# Shaping a nanobody against the ATP synthase epsilon chain

The target is the epsilon chain of bacterial ATP synthase, the enzyme that makes ATP. The binder is a 122-residue nanobody.

Target sequence: MAALQVELVAADRKVWEGEASQVSARSVEGDLGVLPGHQPMLCVLAEGEVRINSGGWRTATVDGGFMSVDHDRVTIVAETVDAAGMGS

Starting nanobody: QVQLVETGGGLVQAGGSLRLSCAASGNISLILRIGWYRQAPGKQRELVAAIKLLGRLIYADSVQGRFTISRDNAKNAVYLQMNSLTPEDTAVYFCNARLFNLERPDKIPDYWGQGTQVTVSS

Co-folded model of the target and the binder:
């Protein structure tokens, strides 16, 4: 049973959405990981990788942004997303 | 619910300067990018300058070195100092912001001001 519902949104498109067991990202406060059951959180992302484990790890690079976690929904927004490692 | 109000436009002779201001109000807490576009008659709107979330500055090549964008976070205001103006800078200048909205997290809406006219005469 997958537990996180994830959206990765760029300024020009929704880059990826799906279920995941884990998300990791680089916040301006340090690296963090999100598992199912994580408490509500909003953080500012540094420039760097966002990794999503959905039947294997998928990686995007963002130029800064926000990550919101609420009731197992994870929304990542950034103006620019390099999604070569995400697949569609 | 987001309002952007531009001031500071007007008529100026070539070689002159103007300073544009954009006051932002409403639900503006999560700005990904804020800055200025311009549109001359018969042309497409083009980016002039912007400040990204982490502080990086972007300038169009045509204004690099002549225009300076700055921000006052306490006032939620963004400024565009325009020096060494030429007639090619004549346009309506629009304040623009891209925001993350927690109530609609699947969208990154653009917000636009009404624009302010800048006219540079020879």

The site is mostly strands, with nonpolar target residues V9, L42, V44, F66 and V77 bordered by acidic E7, E47, D63 and E79. Numbering is sequential along each chain, not by an antibody scheme.

Each mutant changes the working design, the best nanobody so far. However plausible they look, all structures and binding effects here are computed, not measured.

## 1. L53I and L54W

Problem: What do L53I and L54W do in CDR2?

Solution: The predicted effect is negative. I53 keeps leucine's contacts with target V44, G65 and F66. W54 retains target A46 and G64 and adds E47 and D63, while binder P105 loses target T75. The contacts offer no clear explanation.

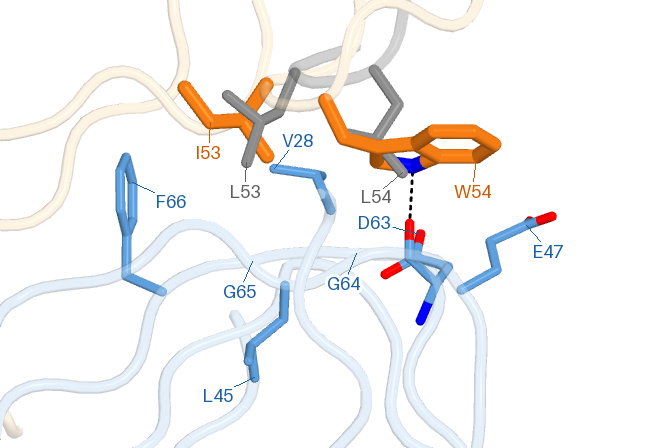
L54W and L53I near target E47, D63 and F66, with old side chains gray, new ones orange and target residues blue. Each close-up shows one of several predicted models, with close polar atoms joined by dashes; the text follows the consensus of the predictions, so the two can differ.

## 2. L53F and D106Y

Problem: How does the nanobody take L53F in CDR2 with D106Y in CDR3?

Solution: This mutant is expected to be a much weaker binder, and it cannot be placed reliably on the target. L53 sat against target V44, G65 and F66, while D106 only grazed E7 and V9. A ring may be too bulky at 53, though either replacement could be responsible.

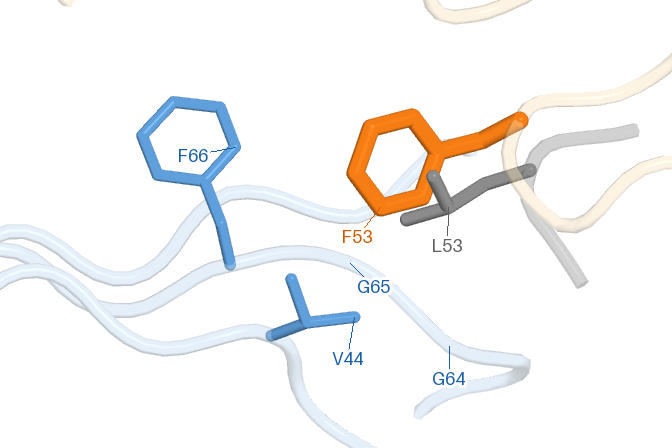
L53F beside target V44, G65 and F66.

## 3. K52G, L53I and P105A

Problem: What follows from K52G, L53I and P105A?

Solution: The predicted effect is strongly negative. Glycine gives up K52's salt bridges to target D63 and E79, probably the main cost. I53 again keeps its contacts, and A105 only brushes target T75, where proline rested, and nearby residues.

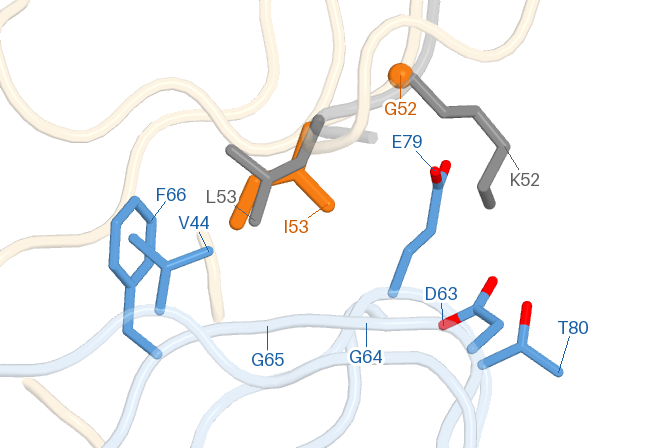
L53I and K52G near target D63, F66 and E79.

## 4. L32F and R33S

Problem: How does CDR1 respond to L32F and R33S?

Solution: We expect a weaker binder. F32 extends from target F66 to V77, A78 and E79, but S33 offers only a hydrogen bond to E79 where arginine made a salt bridge. Binder L53, L54 and F100 each lose a contact, so the ring may also unsettle the fit.

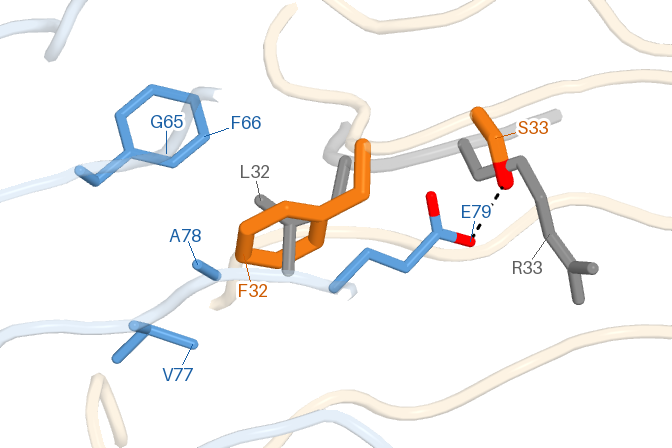
L32F and R33S beside target F66, V77 and E79.

## 5. L53Y, L54K and I108V

Problem: What happens with L53Y, L54K and I108V?

Solution: A much weaker binder is predicted, with no dependable pose. Three nonpolar contacts change at once: L53 lay on target V44 and F66, L54 on A46 and G64, and I108 on V9 through A11 and V77. Their separate costs are unknown.

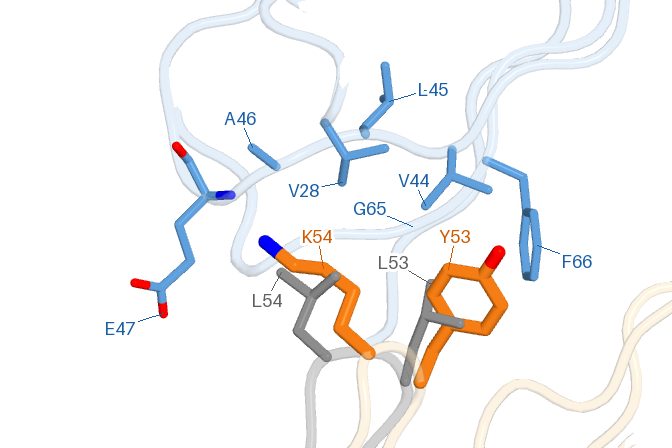
L53Y and L54K near target V44, A46, E47 and F66.

## 6. P105L and D106N

Problem: What do P105L and D106N do in CDR3?

Solution: The predicted effect is positive, and this becomes the working design. L105 leaves target T75 and skims V9 and K14, while N106 forms a backbone-to-backbone hydrogen bond with K14. Binder L32 gains target V77 and K107 gains D12, although R104 approaches the like-charged target R73. Removing proline may free the loop, and removing aspartate may ease repulsion from target E7.

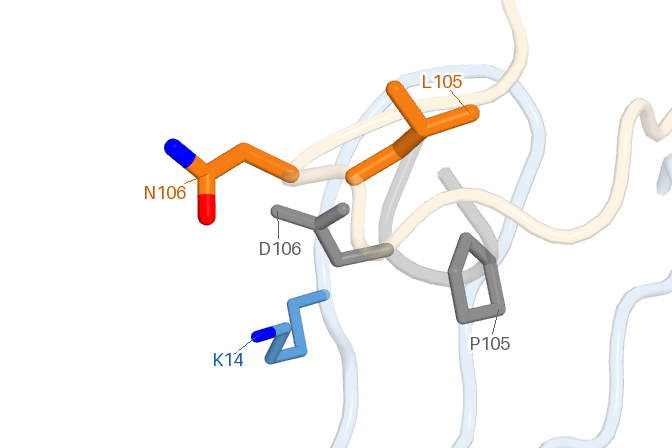
P105L and D106N near target K14, with the old binder laid onto the new pose.

## 7. K52Y and L105Y

Problem: How do two tyrosines, K52Y and L105Y, fare?

Solution: The predicted effect is strongly negative, and the pose is uncertain. Tyrosine cannot reproduce K52's salt bridges to target D63 and E79, which echoes mutant 3. L105 made only glancing contact, but a ring there may add to the cost.

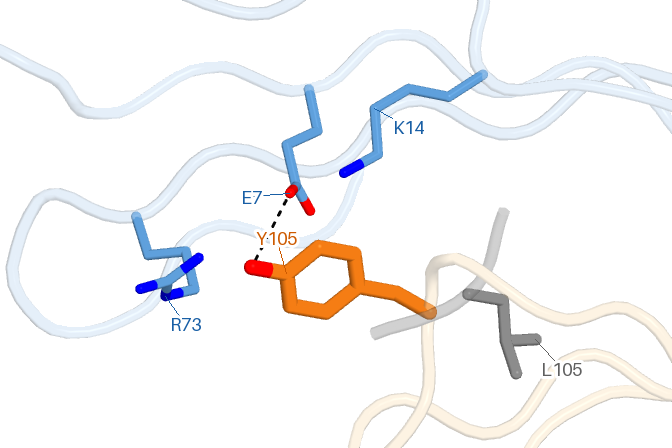
L105Y near target E7, K14 and R73.

## 8. R98V, F100L and L102Y

Problem: What comes of R98V, F100L and L102Y in CDR3?

Solution: The mutant is expected to bind far more weakly. V98 loses arginine's salt bridge to target E79, a likely cause. L100 keeps target F66 and V77 but drops S68 and T75, and Y102 loses leucine's faint contacts. Binder L32 also slips off target F66 and V77.

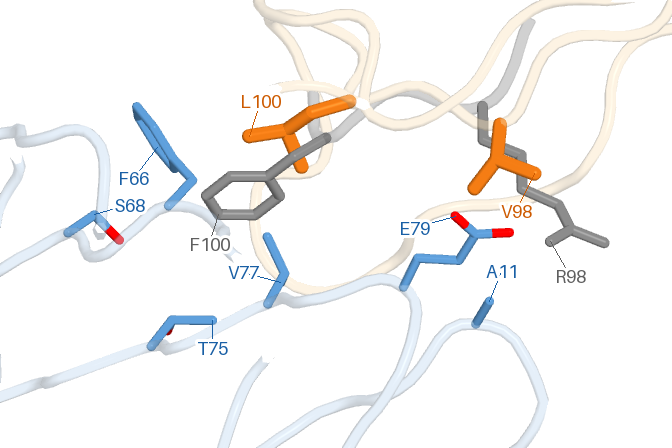
F100L and R98V near target F66, V77 and E79.

## 9. L105W

Problem: What does L105W do alone?

Solution: Its predicted effect is large and negative. Leucine skimmed target V9 and K14, whereas tryptophan settles on S68 and T75. Binder F100 loses target S68 and L32 loses V77, suggesting that the big ring displaces useful packing.

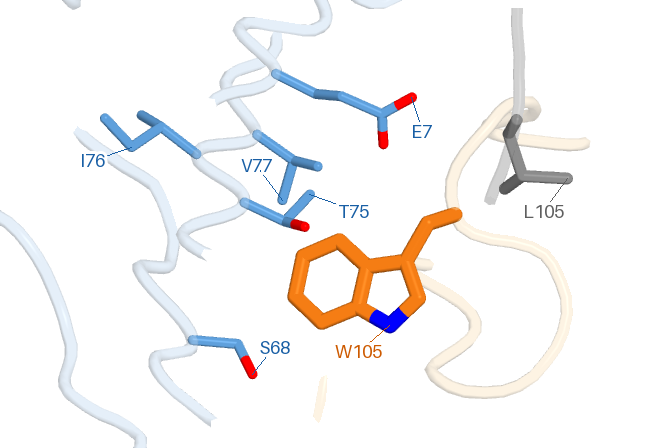
L105W beside target S68, T75 and V77.

## 10. P109V

Problem: Does P109V in CDR3 matter?

Solution: It gives an expected stronger binder and is carried forward. Neither proline nor valine holds a steady target contact, so the effect is probably through loop shape. Binder L102 now rests on target S68 and T75, and K107 moves from D12 to V9. The hydrogen bond to target K14 disappears, but so does binder R104's like-charge encounter with R73.

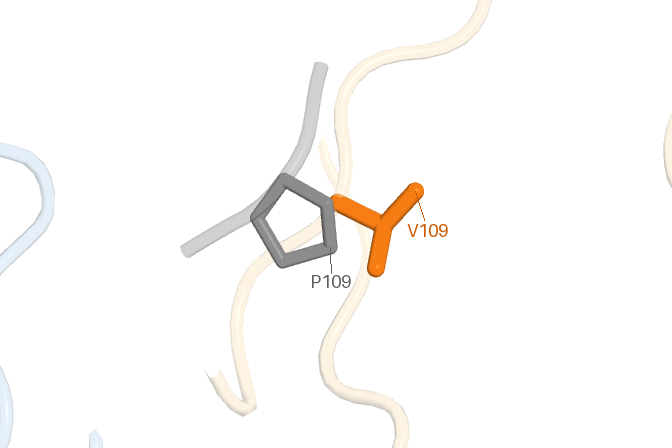
P109V, with no target residue close enough to be drawn.

## 11. I28L, L99K and K107E

Problem: What is the result of I28L, L99K and K107E?

Solution: The predicted effect is negative. Positions 28 and 99 stay off the target. E107 loses lysine's salt bridge to target E7 and its packing on V9 and T75. Binder N106 picks up target T75, but L32, F100 and L102 each shed a contact. No single cause is isolated.

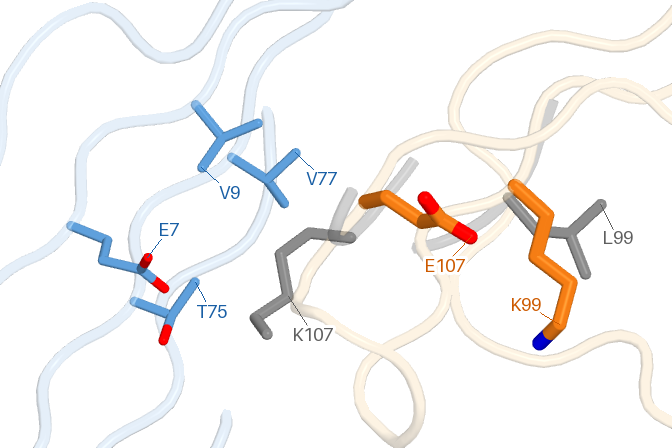
K107E and L99K, with target E7, V9, T75 and V77.

## 12. L30I, L53E and K107E

Problem: How does the design fare with L30I, L53E and K107E?

Solution: We expect a far weaker binder, for which no reliable pose emerges. L30 lay on target L42 and F66, and K107 paired with E7. L53E puts an acid where leucine met nonpolar target V44 and F66, plausibly a poor match.

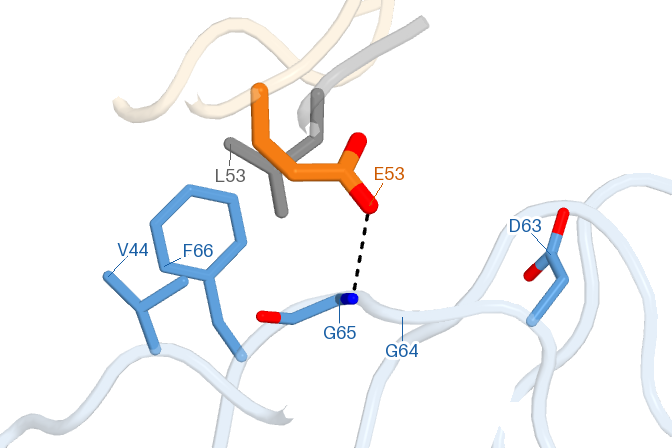
L53E near target V44, D63 and F66.

## 13. F100V, L102S and K107E

Problem: What do F100V, L102S and K107E do together?

Solution: The predicted effect is positive, and all three join the working design. V100 keeps target F66 and V77 but releases S68 and T75. S102 and E107 make no lasting contact, and binder L30 and L32 lose target L42 and V77, respectively. Binder N106, however, now packs against target E7 and hydrogen-bonds to it.

Smaller side chains may let CDR3 settle better, though the contacts leave this open. Evidently K107's salt bridge is dispensable in this combination.

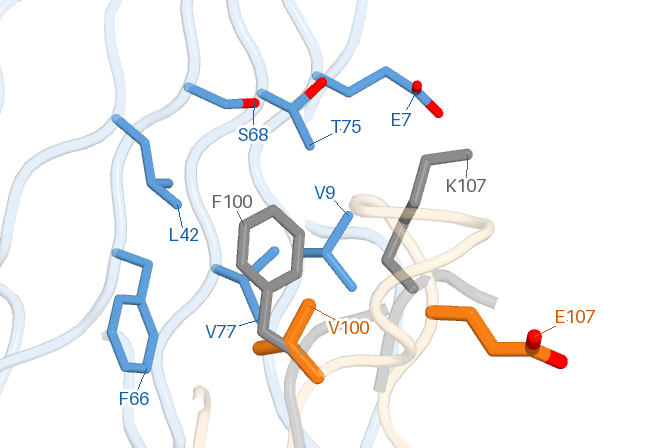
F100V and K107E near target E7, F66 and V77.

## 14. R56V and N106Q

Problem: What changes with R56V in CDR2 and N106Q in CDR3?

Solution: A weaker binder is expected. V56 forfeits arginine's salt bridge to target E47, and the longer Q106 loses the hydrogen bond to E7. Binder K52 also parts from target E79. These polar losses probably outweigh binder L105's new contact with target S68.

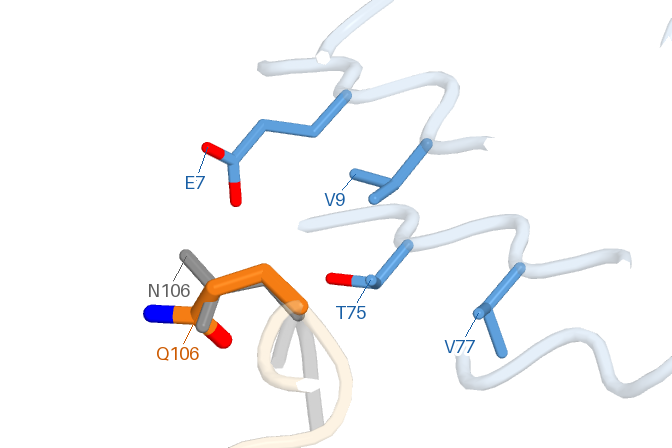
N106Q near target E7, V9 and T75.

## 15. L32M, R56V and N106Q

Problem: What if L32M accompanies R56V and N106Q?

Solution: The predicted effect is strongly negative. The losses of mutant 14 recur, and binder R98 also leaves target A11. M32 spreads from target F66 to V77, A78 and E79, as F32 did. Since only L32M separates the two mutants, methionine appears to deepen the loss, perhaps by crowding the area around E79.

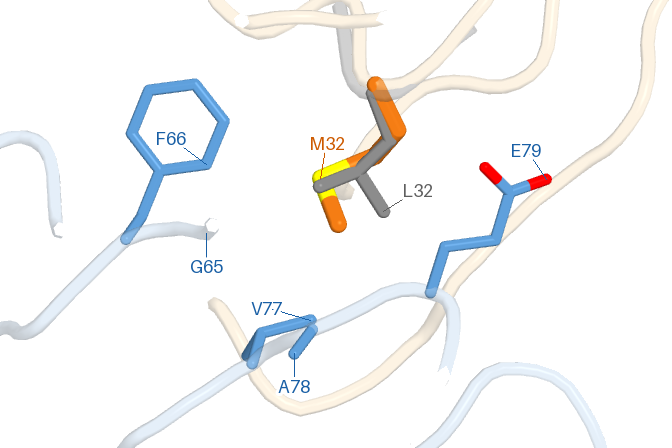
L32M beside target F66, V77 and E79.

## 16. S29N, R33S and V100S

Problem: How do S29N, R33S and V100S play out?

Solution: This mutant is expected to be a weaker binder. N29 loses a faint touch on target F66, S33 trades the E79 salt bridge for a hydrogen bond, and polar S100 hardly reaches F66 and V77. Binder I108 loses target V77 too. Binder L105 gains target L42 and F66, apparently without compensating.

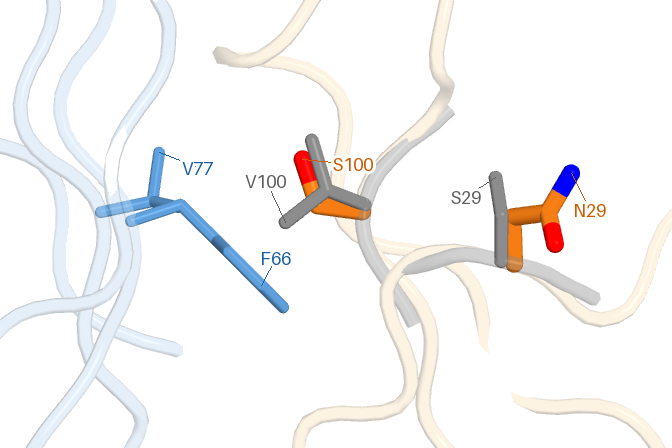
V100S and S29N near target F66 and V77.

## What this target wants

The best design is mutant 13, carrying F100V, L102S, P105L, D106N, K107E and P109V. It is expected to be a much stronger binder than the start, and its interface is modelled with confidence.

Final nanobody: QVQLVETGGGLVQAGGSLRLSCAASGNISLILRIGWYRQAPGKQRELVAAIKLLGRLIYADSVQGRFTISRDNAKNAVYLQMNSLTPEDTAVYFCNARLVNSERLNEIVDYWGQGTQVTVSS

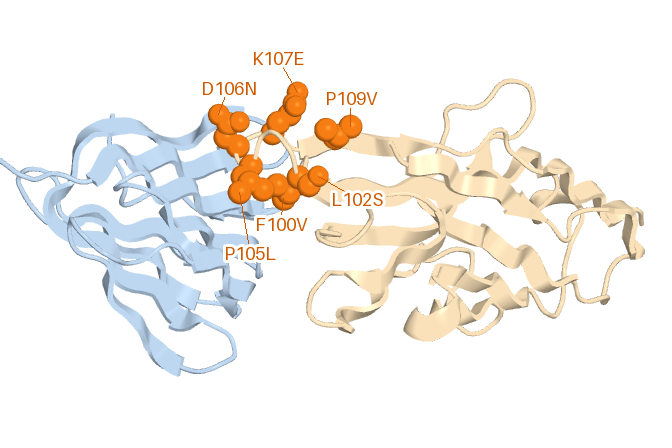
The final complex, with the target pale blue, the binder pale orange and side chains that differ from the start as orange spheres.

The predictions favor moderately sized nonpolar side chains over the target's greasy center. Binder L30, L32, L53 and V100 surround target F66, while L54 covers A46 and I108 meets A11 and V77.

At the acidic rim they favor positive charge: binder R33, K52 and R98 on target E79, K52 also on D63, and R56 on E47. Asparagine at binder position 106 supplies a hydrogen bond to target E7, and valine beats proline at 109 without steadily touching the target.

They disfavor tryptophan at binder position 105 and, on evidence from combined replacements, removing those four positive charges, larger residues at 32, rings or an acid at 53, and serine at 100.